# Fitting a minibinder to a Clostridium DUF4318 protein

The surface covered by the binder ran along a β-strand of the target, a DUF4318 domain-containing protein from Clostridium, and spread onto nearby loops and part of a helix.

Target sequence: MIGKFLKKMVKLNIDIPYDGNLKYPTNKITKAAIVKYCVEEKLEYEFLDDNEDGNIMVTIEQKEYEVLRPFTGRGGYAIICRPV

Starting binder, 94 residues: GLRLSLEVYLDYDEDDPNENRYANIGPYDDPNDPNYGELYIDYYKRNEDGSPPQSMEELTWEELLELVKDSPELQEIIREAREFIEEKIKELQQ

Co-folded model of the target and the binder:
């Protein structure tokens, strides 16, 4: 089932819980939210150097993610780990 | 468990793939939200410099299917994504 959605035109993102509503999360807040989630879910993680765009990069379970902080139509900023 | 959403690229073409337009489809996950138990669809366009967009437009299913009306492949993938996420919603509603 999951393999069907890993085609080239589909990415499976991890939504990191963030309760900040209308506040853009700083890098410090973003990293803390990712750590909290990974600790609670017992996931291995390692932060990397920021990429060329200044975005946080992190490995979660040995898979590399770019961290995005979009404003959503659901009423606030989100913290999204997008697979690289 | 992982909190997941699906990102579907709307301008994908095997001969000329691009990530300029995409939809992010996932469940409303706050039990206090009147939309809890339903799916959101966030539509994004990348900025002209290729950076991720800062804002998005929320779509209905009808609006999303209109965007891809000329691609039977994308229509099928969107239907499969909907089914996958709807199954996840049933797991969240006790």
């Amino acid at each position: 089932m999951i393999g069907k959605f890993l085609k080239k035109m589909v990415k499976l993102n991890i939504d990191i819980p963030y309760d900040g509503n209308l506040k853009y999360p700083t890098n410090k807040i973003t990293k803390a939210a990712i750590v909290k989630y990974c600790v609670e879910e017992k996931l291995e993680y390692e932060f990397l150097d920021d990429n060329e765009d200044g975005n946080i990069m992190v490995t979660i379970e040995q898979k590399e993610y770019e961290v995005l902080r979009p404003f959503t139509g659901r009423g606030g900023y989100a913290i999204i780990c997008r697979p690289v | 468990g992982l909190r997941l959403s699906l990102e579907v690229y709307l301008d994908y073409d095997e001969d000329d793939p691009n990530e300029n337009r995409y939809a992010n489809i996932g469940p409303y996950d706050d039990p206090n939200d009147p939309n809890y138990g339903e799916l959101y669809i966030d539509y994004y366009k990348r900025n002209e410099d290729g950076s991720p967009p800062q804002s998005m437009e929320e779509l209905t299913w009808e609006e999303l299917l209109e965007l891809v009306k000329d691609s039977p492949e994308l229509q099928e993938i969107i239907r499969e994504a909907r089914e996958f996420i709807e199954e996840k919603i049933k797991e969240l509603q006790q």

The first strand of the binder paired with the target through backbone hydrogen bonds to target M9, K11, N13 and D15. Each mutant carried one binder substitution, made in the best design so far and compared with it. All structures and effects described here were computed, and none was measured in the laboratory.

## 1. E80→L

E80→L, in the binder's second helix, left predicted binding about the same. The glutamate had rested against target F5, whereas leucine only grazed target I2 and L6, and binder A81 lost F5 too. Added hydrophobicity brought no firm packing, and E80 was retained.

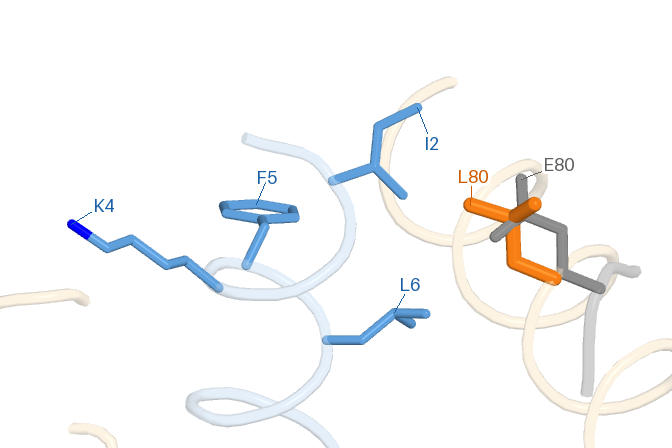
E80→L near target I2, K4, F5 and L6, with the old side chain in gray, the new one in orange and target residues in blue. These views use one predicted model apiece and draw its polar contacts as dashes; some don't hold up in repeat predictions, and the text doesn't count them.

## 2. R46→Y

Computed binding hardly moved with the loop substitution R46→Y. Arginine had no steady partner, and tyrosine merely brushed target L68, while binder Y12 left target K8. The mutant was set aside.

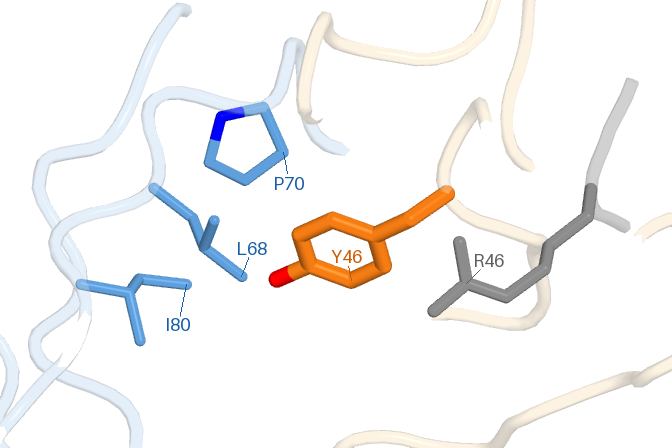
R46→Y near target L68, P70 and I80, with the old binder laid onto the new pose.

## 3. L4→Q

With L4→Q in the first strand, predicted binding became stronger. Leucine had lain against target L12 and I14; glutamine kept only L12. Elsewhere, binder L2 reached target L43, binder M56 met target P70, and binder N24 hydrogen-bonded to target N13, although contacts with target E41 and F5 were lost. The gain may have come from this resettling of the interface. The mutant became the best design so far.

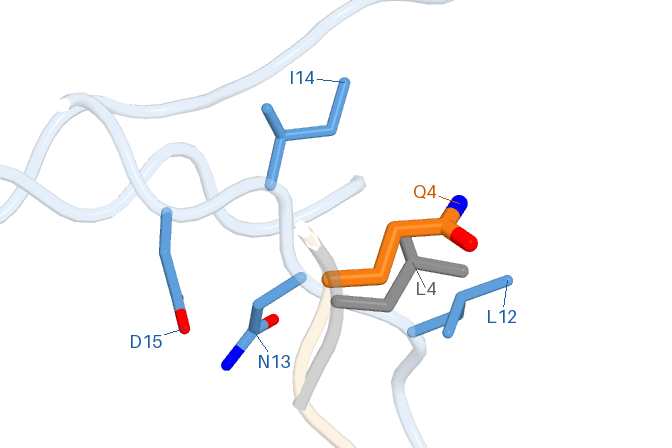
L4→Q beside target L12, N13, I14 and D15.

## 4. Q54→N

Shortening a fourth-strand side chain by Q54→N made no appreciable difference to predicted binding. Both residues hydrogen-bonded to target F71 backbone to backbone, an interaction that needs no particular side chain. Q54 stayed.

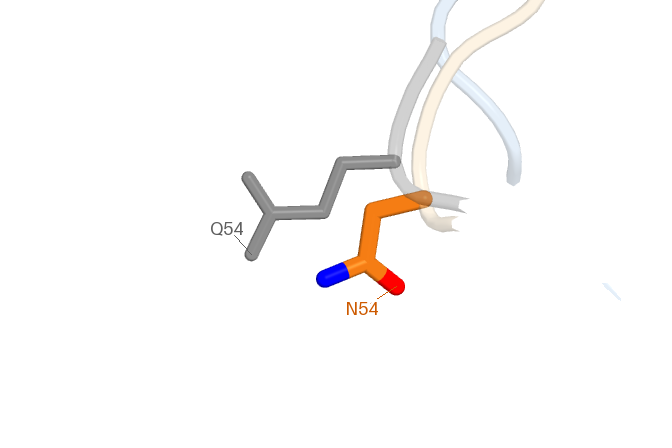
Q54→N, with no target residue close enough to be drawn.

## 5. E73→F

Computed binding went down with E73→F in the second helix. Glutamate had only skimmed target F5 and M9. Phenylalanine settled against M9, but binder L74 and I77 lost that residue, I77 shifting to F5, and binder Y9 lost its packing against target K11. The ring seemed to displace existing contacts, and it was rejected.

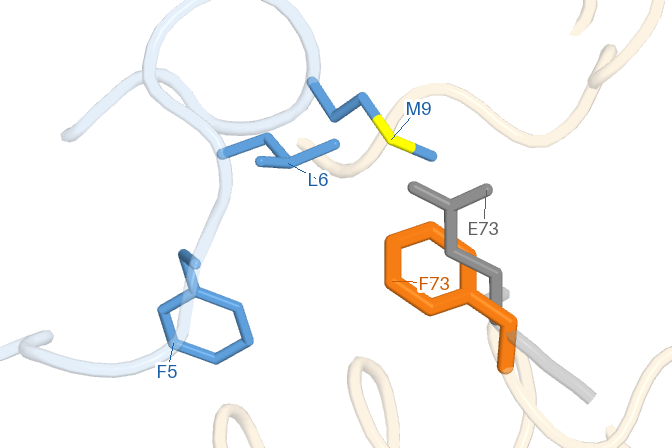
E73→F beside target F5, L6 and M9.

## 6. L2→A

Predicted binding was essentially unchanged by L2→A, in the binder's opening loop. Alanine gave up the leucine's contact with target L43, and neighboring binder R3 lost its backbone hydrogen bond to target Y37. Binder M56 gained target G73, but it was unclear why the losses cost so little. L2 remained.

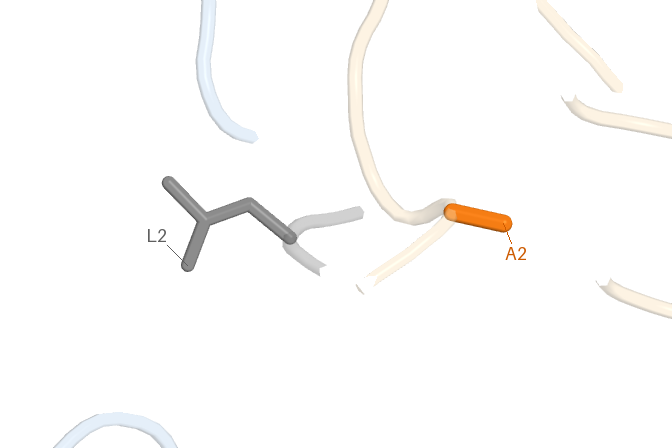
L2→A, with the old binder laid onto the new pose and no target residue near enough to be drawn.

## 7. D42→Y

D42→Y, in the third strand, made predicted binding far weaker. Aspartate had formed a salt bridge with target R74 and a hydrogen bond to the backbone of target G73. The mutant could not be placed on the target with confidence, so its contacts were unknown. A bulky ring may not have fitted against this loop, and it was discarded.

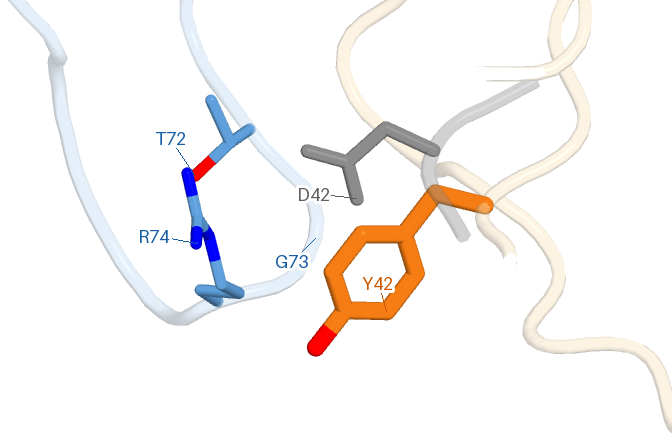
D42→Y near target T72, G73 and R74.

## 8. N24→Q

Computed binding held steady with N24→Q in the second strand. The asparagine's hydrogen bond to target N13 gave way to glancing contacts with target N13, D15 and I80, while binder I77 gained target F5. That bond appeared dispensable, but glutamine offered no advantage and was not kept.

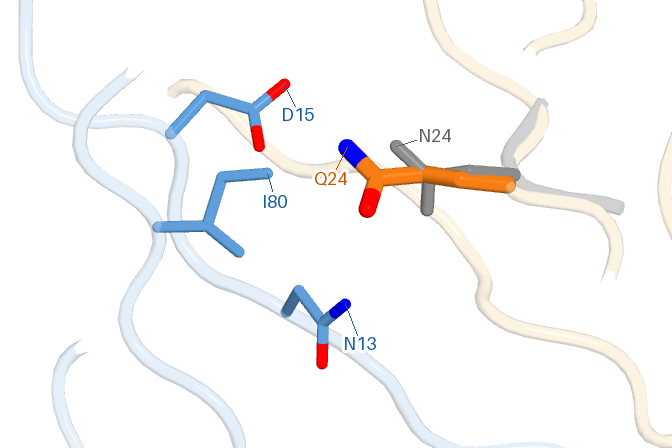
N24→Q near target N13, D15 and I80.

## 9. D42→Q

D42→Q left predicted binding roughly where it had been. Glutamine lost the salt bridge to target R74 and the bond to target G73, and binder Y40 stopped hydrogen-bonding to target D15. Since a neutral residue was tolerated, the tyrosine in mutant 7 had probably suffered from its size or shape more than from the missing charge. D42 was retained.

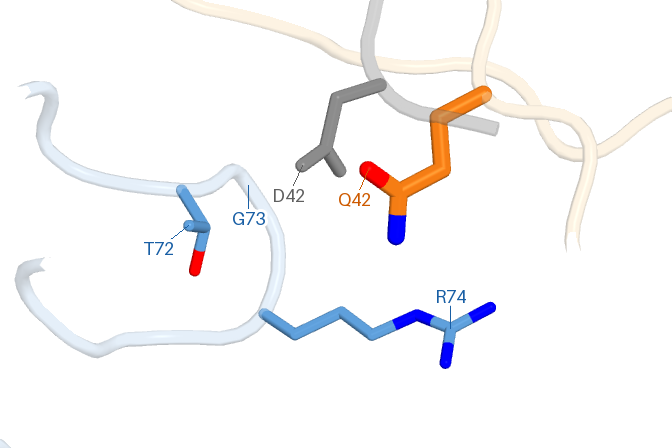
D42→Q near target T72, G73 and R74.

## 10. S55→L

Computed binding went up with S55→L in the fourth strand. Serine had scarcely reached target F71, whereas leucine nestled against target T72. Binder Y44 also gained a hydrogen bond to the F71 backbone, and binder P53 met target P70, though a few contacts along the target strand lapsed. The larger nonpolar side chain probably seated the binder better on this loop. The substitution was carried forward.

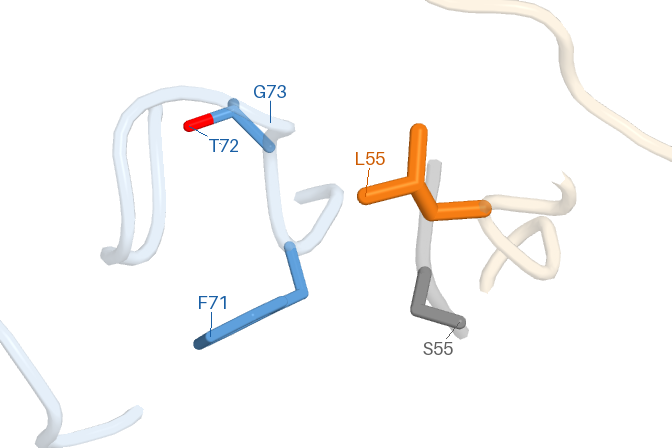
S55→L beside target F71, T72 and G73.

## 11. S5→L

Predicted binding weakened with S5→L in the first strand. The backbone pairing with target N13 survived, but the serine's hydrogen bond to target D15 was replaced by packing against target N13, D15 and I80. Covering a carboxylate with a group that cannot hydrogen-bond is generally costly, which may explain why the extra packing did not pay. S5 stayed.

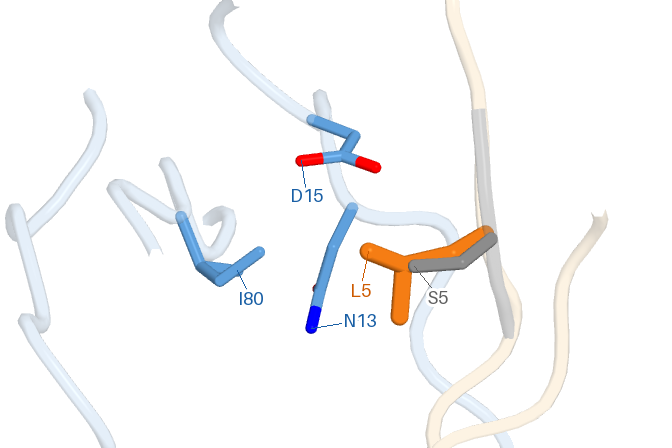
S5→L beside target N13, D15 and I80.

## 12. L2→S

L2→S lowered computed binding. By this stage the leucine lay against both target Y37 and L43. Serine held neither, and binder R3 lost its backbone hydrogen bond to Y37. Alanine had been tolerated in an earlier design, so either the leucine now mattered more or a polar group suited this patch poorly. The mutant was dropped.

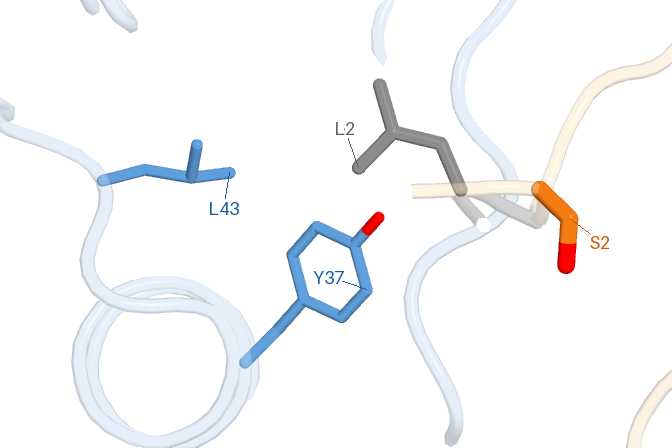
L2→S near target Y37 and L43.

## 13. L2→T

Predicted binding was far weaker with L2→T. Threonine made only faint contact with target Y37 and L43, and binder E7 lost its packing against target N13. This again suggested that a short polar residue was a poor stand-in for leucine, although the contacts did not explain the size of the drop. L2 was kept.

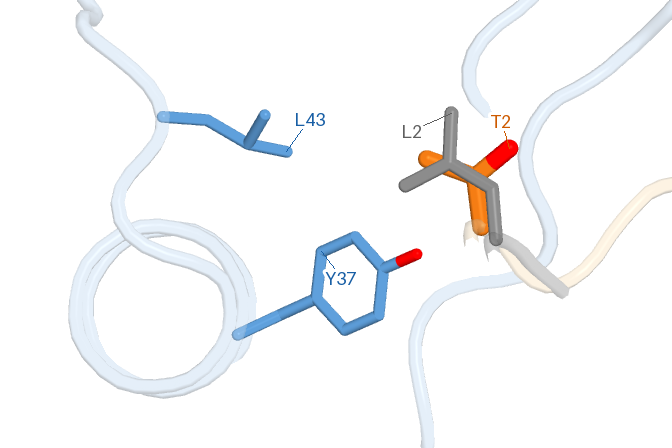
L2→T near target Y37 and L43.

## 14. E73→W

E73→W, in the second helix, sent computed binding down. Tryptophan pressed against target M9, which glutamate had just brushed, and binder Y12 gained target K8, but binder P53 lost target P70. As with phenylalanine, a large ring here may have disturbed the fit elsewhere. E73 remained.

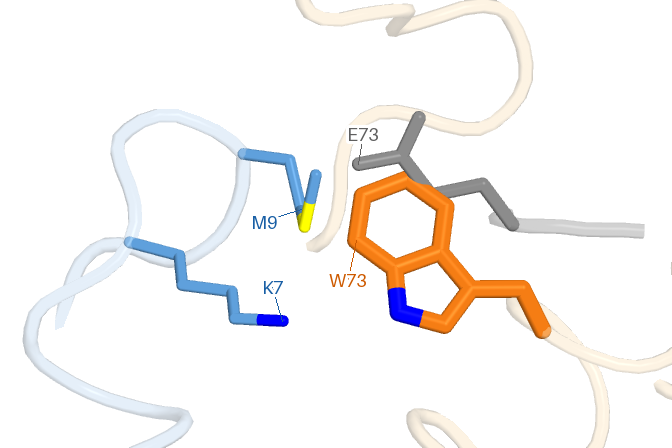
E73→W beside target K7 and M9.

## 15. E48→P

The loop substitution E48→P strengthened predicted binding. Glutamate had been in marginal contact with target D53. Proline had no steady partner, and binder P53 lost target P70, so new contacts could not account for the gain. Removing an acid near another acid, or stiffening the loop, may have helped. This mutant became the best design so far.

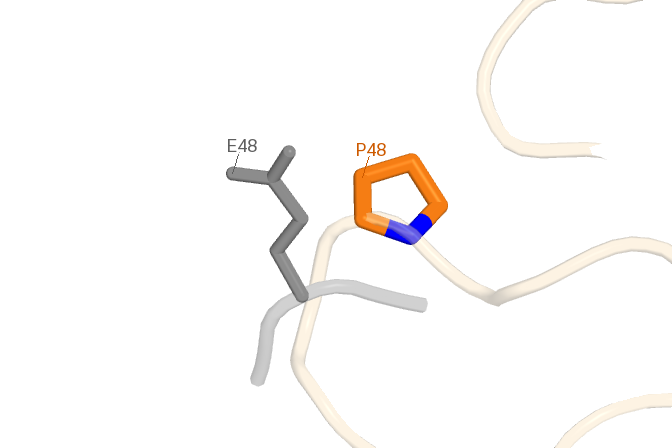
E48→P, with the old binder laid onto the new pose and no target residue within drawing range.

## 16. E7→K

Computed binding fell sharply with the first-strand charge reversal E7→K. Glutamate had formed a salt bridge with target R82 and a hydrogen bond to target N13. Lysine preserved the backbone pairing with target K11 but lost the side-chain bonds and put a positive charge beside R82. Binder Y40 and D42 also lost their hold on target R74. Repulsion in place of attraction was the likely cause, and E7 was retained.

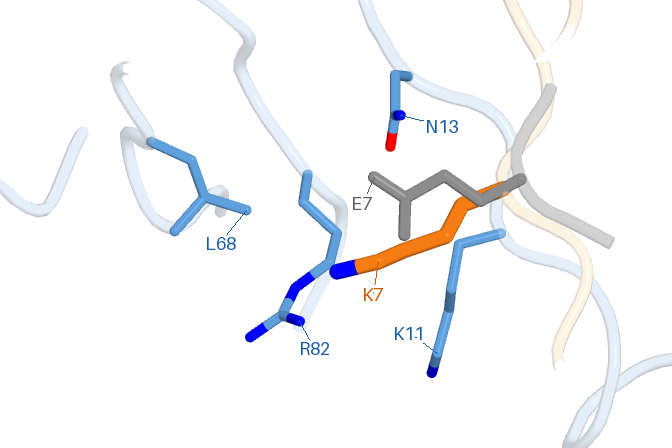
E7→K among target K11, N13, L68 and R82.

## 17. L55→T

L55→T, in the fourth strand, gave much weaker predicted binding. Leucine had been resting against target G73, while threonine hardly reached target F71. New hydrogen bonds from binder Y40 to target D15 and from the binder Q54 backbone to F71 did not compensate. Like the original serine, threonine seemed too short or too polar for this loop, so L55 stayed.

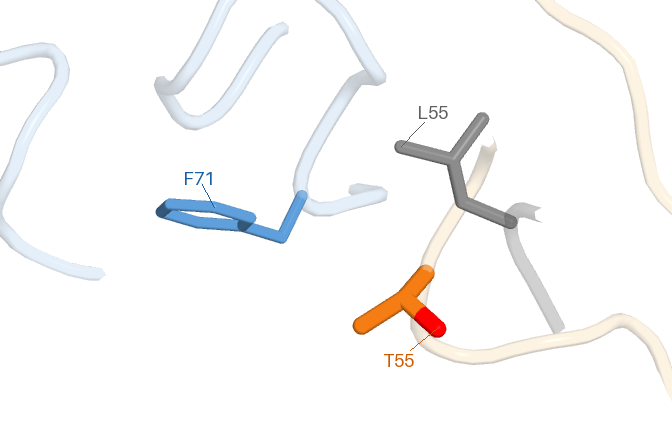
L55→T near target F71, with the old binder laid onto the new pose.

## 18. Q54→F

Predicted binding grew stronger with Q54→F in the fourth strand. Neither residue had a steady target contact in this comparison. However, binder G50 gained a backbone hydrogen bond to target N55, binder P53 returned to target P70, and binder D29 no longer sat close to the like-charged target D15. The benefit was probably indirect, and the substitution was kept.

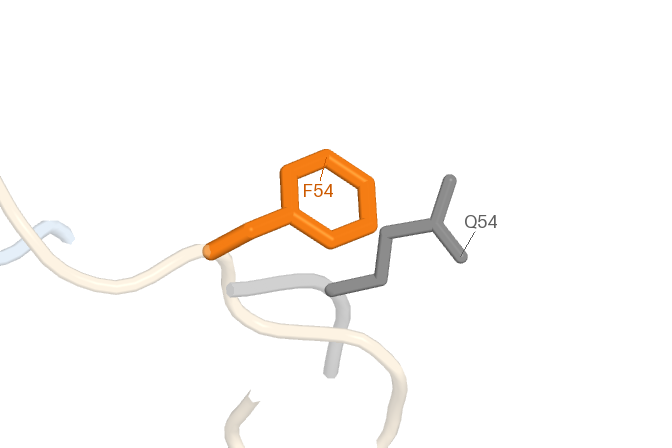
Q54→F, with no target residue close enough to be shown.

## The final design

Mutant 18 was the best design overall, combining L4→Q, S55→L, E48→P and Q54→F. Its predicted binding was far stronger than that of the starting binder, and its interface was modelled with confidence.

Final binder: GLRQSLEVYLDYDEDDPNENRYANIGPYDDPNDPNYGELYIDYYKRNPDGSPPFLMEELTWEELLELVKDSPELQEIIREAREFIEEKIKELQQ

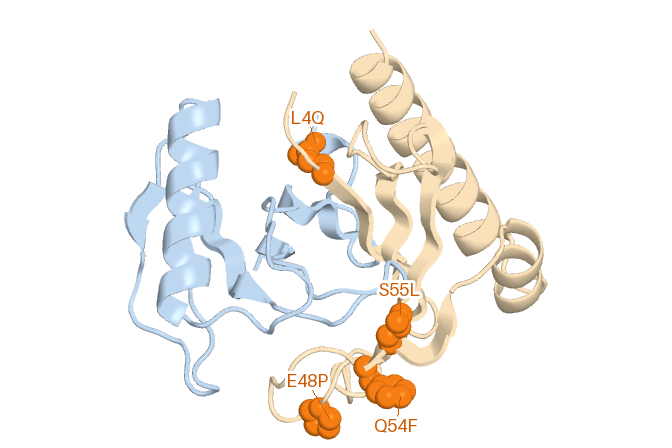
The final complex, with the target in pale blue, the binder in pale orange and side chains that differ from the start as orange spheres.

## What the predictions favored

The interface rested on backbone pairing of binder R3, S5, E7 and Y9 with the target strand. Along it, the predictions favored a small hydrogen-bonding side chain at binder position 5, facing target D15, and an acid at 7, facing target R82. Leucine suited position 2, against target Y37 and L43, and position 55, against the target loop at T72 and G73. Position 42 accepted aspartate or glutamine near target R74. Glutamine at 4, proline at 48 and phenylalanine at 54 were also preferred, apparently for indirect reasons.

The changes to avoid were a positive charge at binder position 7, leucine at 5, short hydroxyl-bearing residues at 2 and 55, and aromatic rings at 42 and 73. Extra packing by the substituted side chain was not in itself enough to raise predicted binding.